Q: The target is the histone acetyltransferase Rv0428c-like SH3 domain-containing protein from Actinomycetes.

Target sequence: MDQKTYSCDSPNPPKLPWLEWKVGERVVLRYREPDGFYDALGEVLQVERDFVDIMTRKGKVRVPAQKMVTGKRVPPRRW

Starting minibinder: MMYLTRKAVRKIRRELRKYRGKPLSDWTAWSIIEDGLLEYFHNADYIQVDIERKRGGLLIRIVIVLTRVKRTVYITLFVNLQ

Computed backbone of the complex, before any changes:
Amino acid sequence: MDQKTYSCDSPNPPKLPWLEWKVGERVVLRYREPDGFYDALGEVLQVERDFVDIMTRKGKVRVPAQKMVTGKRVPPRRW
Amino acid sequence: MMYLTRKAVRKIRRELRKYRGKPLSDWTAWSIIEDGLLEYFHNADYIQVDIERKRGGLLIRIVIVLTRVKRTVYITLFVNLQ
């Protein structure tokens, strides 16, 4: 399982990293809002070119493409 | 929780210090921090990372929520990069 969607040493984030994500994968997605940056951590529910839906602890978060900064697959939970 | 915090901080500090005297983008710093956190807090339900560039290094503030054990972990660390 590849735990990275792009190289850690890349000077620029990959564009549109969510397009390769699949429903059910655990990811962390950094997105911008007017008051700063946020991280959405959770399970991918739906992937589209113009948004991604992630199930977080606070519920479903839809992140439009214009707010996306970067993101990557993360390890699954290990209880 | 103190043990996991110490391990995560040690890992993050070690990885970030590889960039002393080298360019370090916010994306690379964020990725290093998230990787270090999730290595030890793999059951986190929420992570927020704030990075502030300061003279000589990075000031990093972290919030981690572990819902199943009803714990919130707050971590603040400074990493000297000069």

All structures and effects of sequence changes here are computed predictions, not measurements.

The first candidate changes binder glutamine 48 to tyrosine. Gln48, on the first strand, hydrogen-bonds to the backbone of target Phe37 and Asp39. Is predicted binding tighter, looser or the same?

A: Looser. The binder can no longer be placed reliably on the target. A bulky ring may be a poor substitute for the slim amide. The starting design remains the parent, the one on which changes are made.

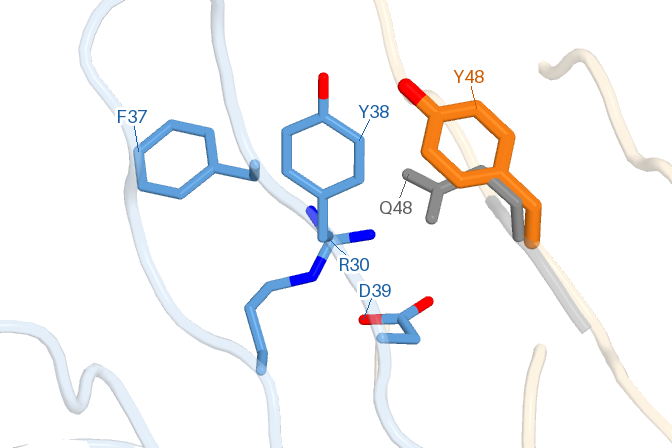
Glutamine 48 to tyrosine, laid onto the parent's pose, with the old side chain gray, the new one orange and target Arg30, Phe37, Tyr38 and Asp39 blue. Each close-up shows one of several predicted models, with close polar atoms joined by dashes; only those that persist from model to model count as bonds in the text.

Q: Take glutamine 48 to histidine with leucine 38 to isoleucine. Leu38, on the binder's second helix, rests against target Val74. Is affinity predicted to rise or fall?

A: It is predicted to fall. The binding position is again uncertain, and the loss cannot be assigned to either change alone.

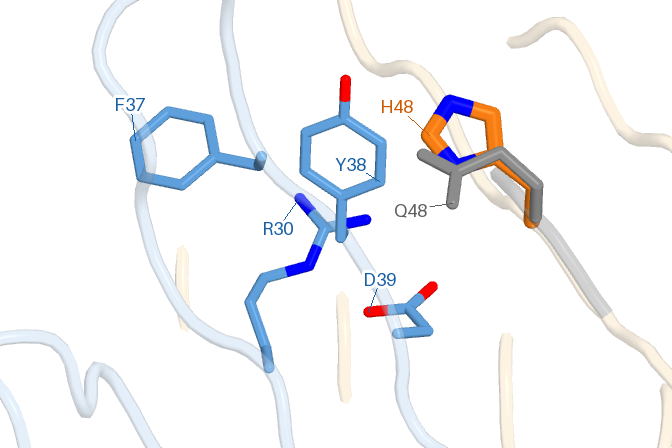
Glutamine 48 to histidine, with target Arg30, Phe37, Tyr38 and Asp39.

Q: Suppose we change tyrosine 46 to glutamate, on the first strand, where the ring lies against target Arg57. Gain, loss or no real change in modelled binding?

A: A large gain. Glu46 keeps that contact and adds salt bridges to target Arg57 and Lys58. An acid probably complements this positively charged loop better than a neutral ring does. This candidate becomes the parent.

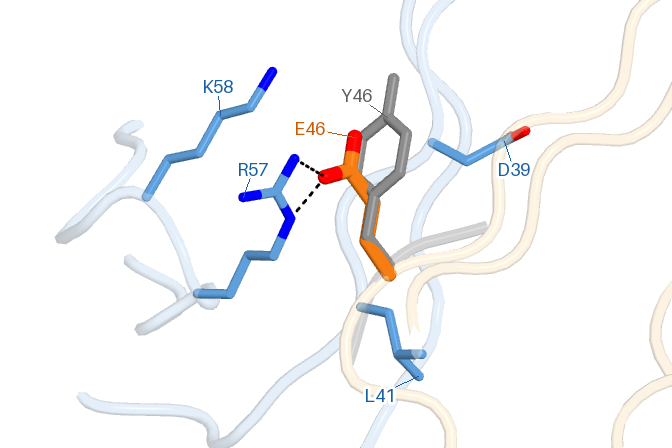
Tyrosine 46 to glutamate, with target Asp39, Leu41, Arg57 and Lys58.

Q: Asp35, on the second helix, forms a salt bridge with target Lys72. How does aspartate 35 to glycine alter the predicted interaction?

A: It is greatly diminished. Gly35 only grazes the lysine. Losing the charge pair is the likely cause, and glycine may also make the helix less stable.

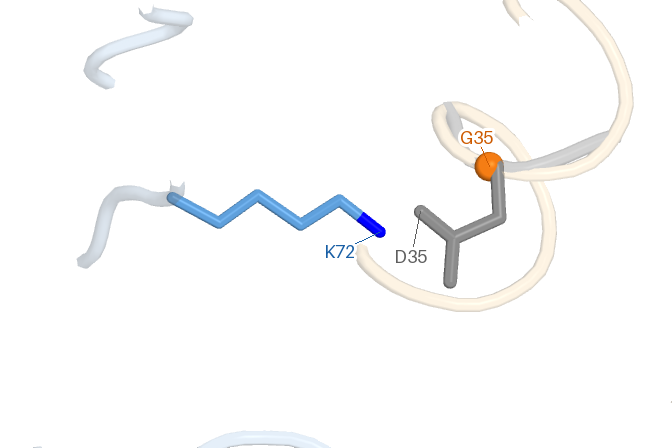
Aspartate 35 to glycine, with target Lys72.

Q: What is the verdict on isoleucine 47 to tyrosine? This first-strand residue sits against target Leu41.

A: Much looser predicted binding, with no dependable bound arrangement. The spot beside Leu41 may suit a compact hydrophobic side chain better than a long ring with a polar tip.

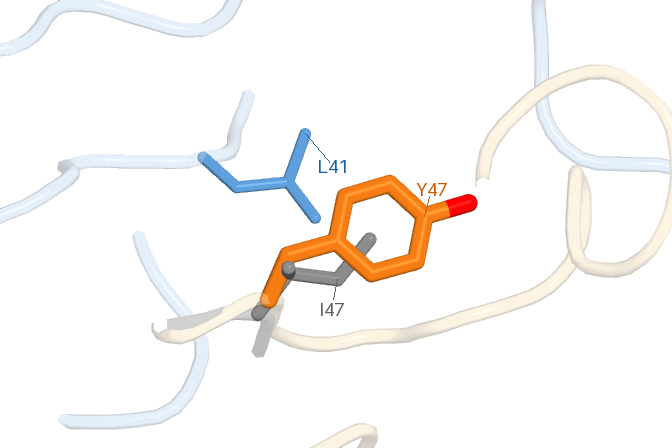
Isoleucine 47 to tyrosine, with target Leu41.

Q: Ser25, in a binder loop, just brushes target Ser10. Does serine 25 to aspartate gain or lose affinity?

A: Neither; predicted affinity is about the same. Asp25 finds no lasting partner on the target, which suggests a peripheral position. The parent keeps its serine.

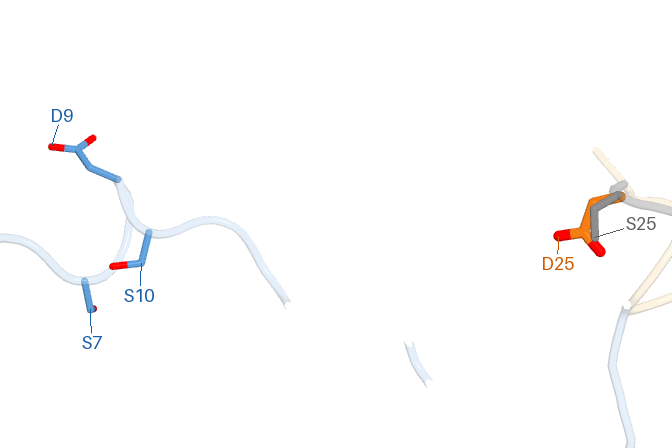
Serine 25 to aspartate, with target Ser7, Asp9 and Ser10.

Q: Say we combine aspartate 45 to valine with glutamate 46 to leucine. Both acids lie against target Arg57; Asp45 forms a salt bridge with target Arg77, and Glu46 with Arg57 and Lys58. Gain, loss or no real change?

A: A large predicted loss, leaving no trustworthy picture of the complex. Stripping the negative charge from this stretch of strand probably removes its attraction to the target's basic loops, though each change's share is unknown.

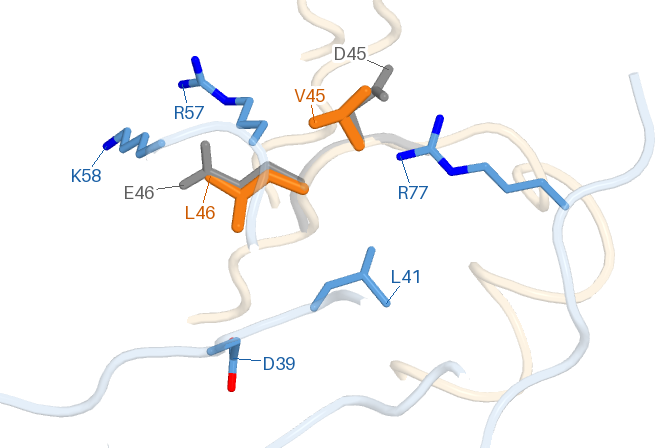
Aspartate 45 to valine and glutamate 46 to leucine, laid onto the parent's pose near target Arg57, Lys58 and Arg77.

Q: Now glutamate 46 to leucine comes with arginine 68 to tyrosine. Glu46 has those same salt bridges, and Arg68, in a binder loop, leans on target Trp79. What happens to the modelled interaction?

A: It is greatly weakened. Tyr68 still meets Trp79, but Leu46 only skims target Leu41 and Lys58. The missing salt bridges are the likelier cause, although the leucine is not tested alone.

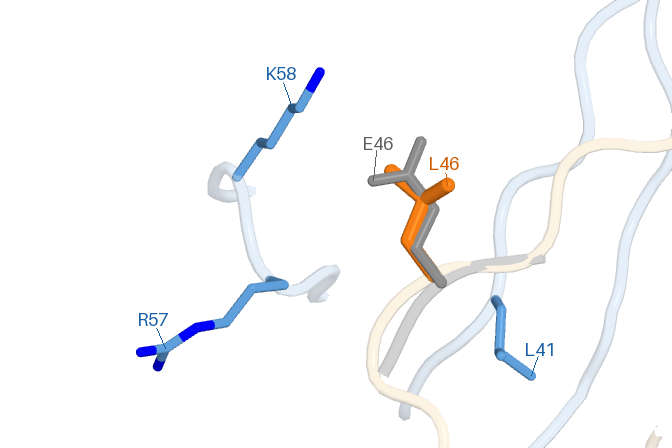
Glutamate 46 to leucine, with target Leu41, Arg57 and Lys58.

Q: Binder Trp30, on the second helix, covers target Val28, Arg30, Asp39, Thr70 and Gly71, and hydrogen-bonds to Asp39. Is tryptophan 30 to alanine expected to bind tighter, looser or the same?

A: Looser. Ala30 hardly reaches target Arg30 and Thr70. Elsewhere, binder Ser31 loses its backbone hydrogen bond to target Lys72, and binder Ile47 shifts from target Leu41 to Val28. The broad ring probably both covers the target's strands and keeps the surrounding interface in register.

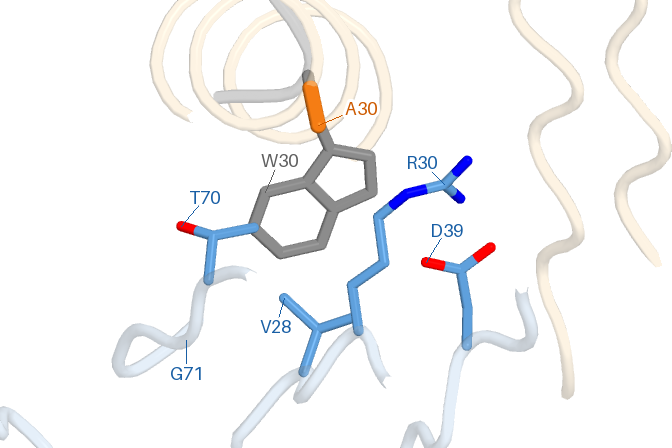
Tryptophan 30 to alanine, with target Val28, Arg30, Asp39, Thr70 and Gly71.

Q: In this parent, Gln48 touches target Asp39 and hydrogen-bonds to its backbone. Does glutamine 48 to glutamate gain or lose predicted affinity?

A: It loses a great deal. Glu48 forms a salt bridge with target Lys58 but gives up the Asp39 contacts, perhaps repelled by that acid. Together with the tyrosine and histidine candidates, this suggests that the position prefers a slim, neutral amide.

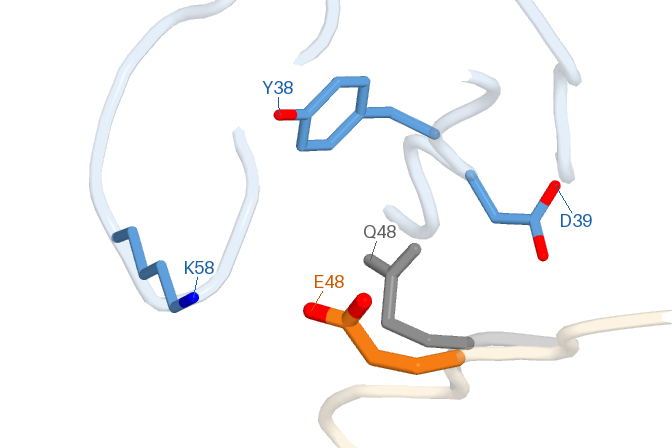
Glutamine 48 to glutamate, with target Tyr38, Asp39 and Lys58.

Q: Suppose we change threonine 67 to aspartate, in a binder loop that makes only glancing contact with target Arg57. Gain, loss or no real change?

A: A predicted gain. Asp67 settles against Arg57 and forms a salt bridge, so this arginine apparently has room for an acidic partner besides binder Glu46. This is the new parent.

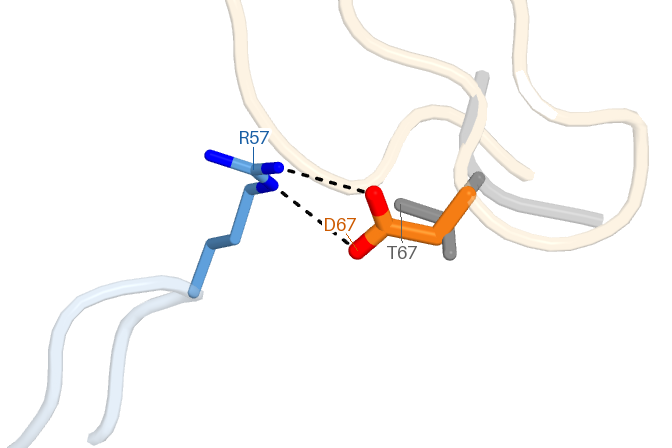
Threonine 67 to aspartate, with target Arg57.

Q: Ala44, in the loop before the binder's first strand, makes a backbone hydrogen bond to target Arg26. How does alanine 44 to aspartate alter the computed interaction?

A: It is sharply diminished, and no reliable placement emerges to show why. The loop may need a small residue here, so a nearby arginine is not enough reason to add an acid.

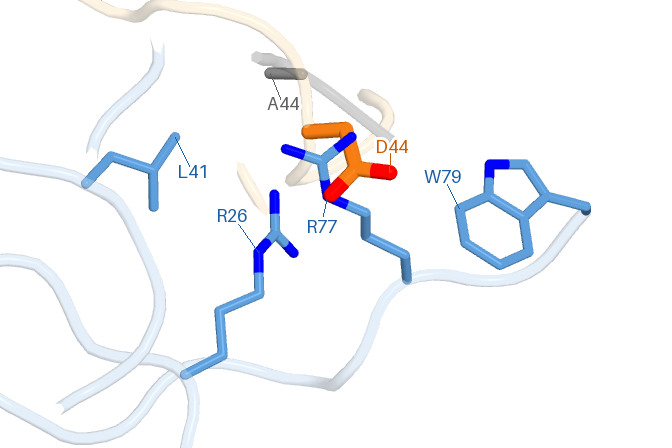
Alanine 44 to aspartate, laid onto the parent's pose near target Arg26, Leu41, Arg77 and Trp79.

Q: Consider tryptophan 27 to asparagine with histidine 42 to proline. Trp27, on the second helix, contacts target Pro14 and Val69. His42, in a loop, touches target Arg78 and makes a backbone hydrogen bond to target Arg26. Tighter, looser or the same?

A: Tighter, in the prediction. Asn27 lies against target Thr70, while Pro42 keeps the histidine's contacts. Proline may steady the loop, or the smaller residue at 27 may seat the helix more easily; the effects cannot be separated. Both changes pass into the parent.

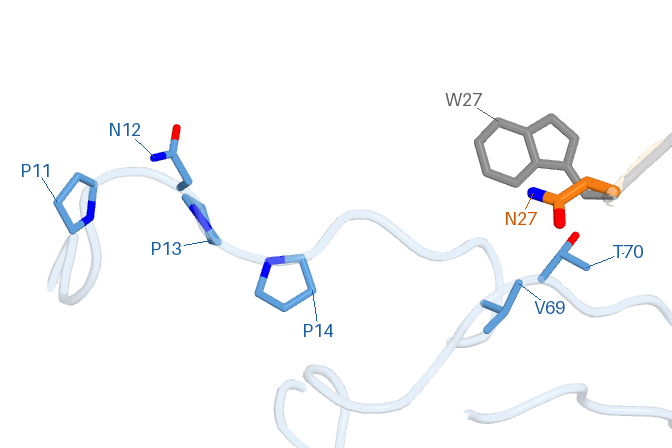
Tryptophan 27 to asparagine, with target Pro13, Pro14, Val69 and Thr70.

Q: Another candidate pairs valine 65 to tyrosine, on the second strand, with aspartate 67 to tyrosine. Both old residues touch target Arg57, Asp67 with a salt bridge. Is affinity gained or lost?

A: Much of the predicted affinity is lost. Tyr65 has no stable contact, and Tyr67 meets target Arg57 and Lys58 without pairing charges. Binder Glu46 also loses its hold on Arg57. Together, the rings seem to disrupt the acidic cluster around that arginine.

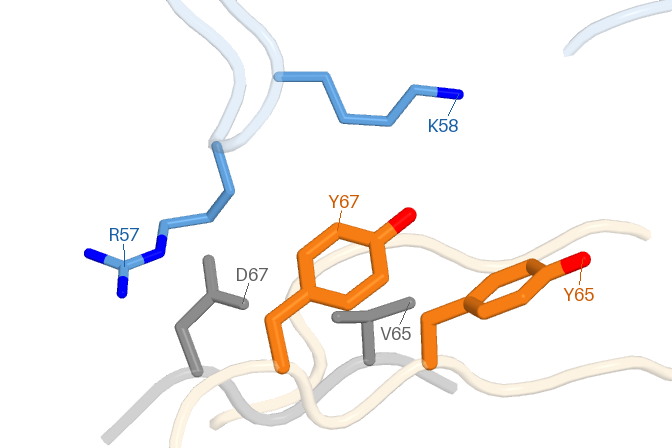
Valine 65 to tyrosine and aspartate 67 to tyrosine, with target Arg57 and Lys58.

Q: Say we change asparagine 27 to serine and asparagine 43 to tryptophan. Asn27 touches target Thr70. Asn43, in a loop, makes backbone-mediated hydrogen bonds with target Arg77 and Arg78 and rests on the latter. Gain, loss or neither?

A: A loss in modelled binding. Ser27 still touches Thr70, whereas Trp43 trades the hydrogen bonds for contact with target Trp79. That trade is the more plausible cause, but the serine may contribute.

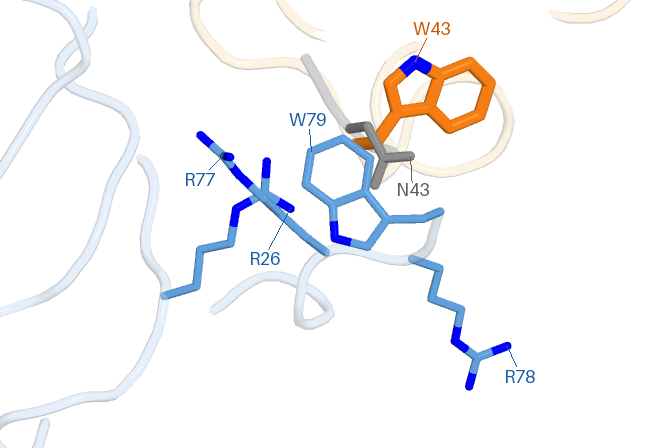
Asparagine 43 to tryptophan, with target Arg26, Arg77, Arg78 and Trp79.

Q: Ala8, on the binder's first helix, has no consistent contact with the target. How does alanine 8 to serine affect the interaction?

A: It leaves the predicted interaction essentially unaltered. Ser8 makes no lasting contact either, which probably explains the indifference. The change is not carried forward.

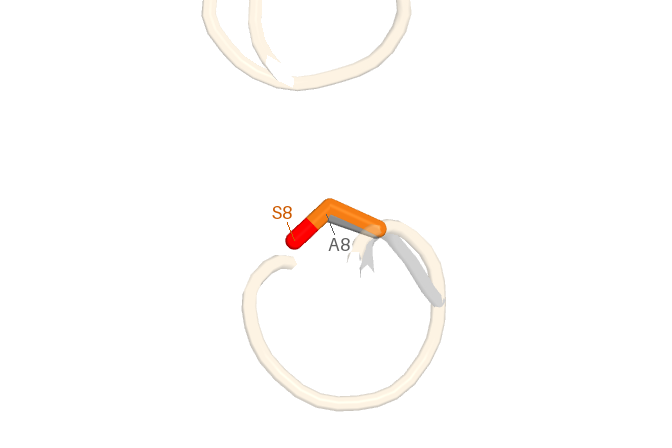
Alanine 8 to serine, with the parent laid onto the new pose and no target residue close enough to draw.

Q: Glu34, on the second helix, sits close to target Asp39, another negative charge. What is the verdict on glutamate 34 to tyrosine?

A: Tighter predicted binding. Tyr34 lies against target Val28 and Asp39 and hydrogen-bonds to the aspartate. Replacing repulsion with a hydrogen bond and added packing apparently outweighs losses elsewhere, including binder Gln48's bond to target Phe37 and binder Asn43's to target Arg77. This candidate becomes the parent.

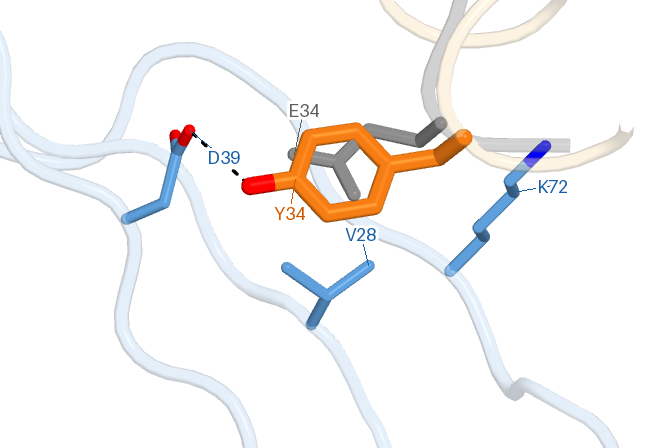
Glutamate 34 to tyrosine, with target Val28, Asp39 and Lys72.

Q: Ser31, on the same helix, hydrogen-bonds to target Lys72 through both backbone and side chain. Does serine 31 to aspartate gain or lose affinity?

A: Neither; computed affinity is roughly conserved. Asp31 keeps the backbone bond and forms a salt bridge with Lys72. That may add little because binder Asp35 already pairs with the lysine. The parent retains Ser31.

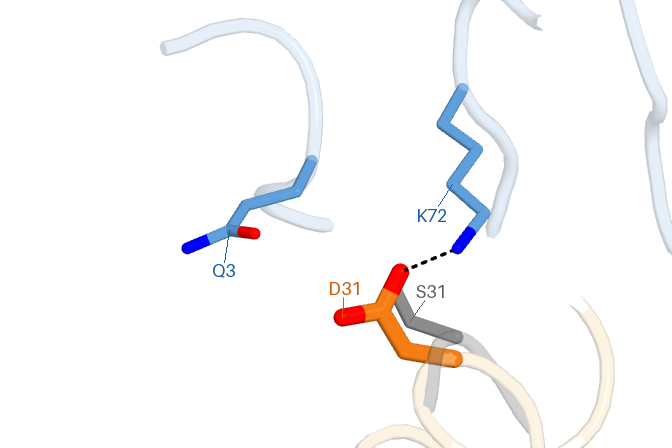
Serine 31 to aspartate, with target Gln3 and Lys72.

Q: Which design ranks highest overall?

A: The current parent, which is predicted to bind far better than the start, with a confidently modelled interface. It carries tyrosine 46 to glutamate, threonine 67 to aspartate, tryptophan 27 to asparagine, histidine 42 to proline and glutamate 34 to tyrosine.

Its sequence: MMYLTRKAVRKIRRELRKYRGKPLSDNTAWSIIYDGLLEYFPNADEIQVDIERKRGGLLIRIVIVLDRVKRTVYITLFVNLQ

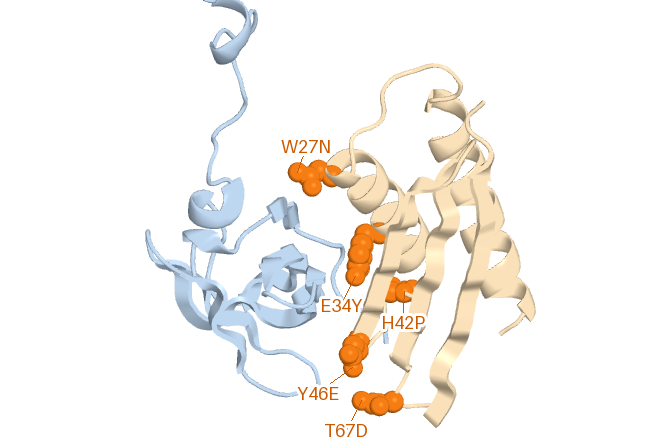
The whole final complex, with the target pale blue, the binder pale orange and the side chains that differ from the start as orange spheres.

Q: What does this target want from a binder?

A: The predictions favor well-placed acids facing its basic residues: binder Glu46 and Asp67 at target Arg57, with Glu46 also reaching Lys58, binder Asp35 at target Lys72, and probably binder Asp45 at target Arg77. Over target Val28 and Asp39, they favor aromatic hydrogen-bond donors, the binder's Trp30 and Tyr34. Against target Leu41, they favor a compact hydrophobic residue, Ile47.

In the binder's loop, Pro42, Asn43 and a small Ala44 do well, as does Asn27 on the helix, though positions 27, 42 and 43 are changed only in pairs. Gln48 is preferred to every replacement tried, even though it has no steady contact in the final model.

The predictions argue against an acid at binder positions 34, 44 or 48, a ring at 47 or 48, tyrosines at 65 and 67 together, and cutting back Trp30 or Asp35. A new salt bridge seems to help only where it fits without displacing useful contacts, and even then it may add little.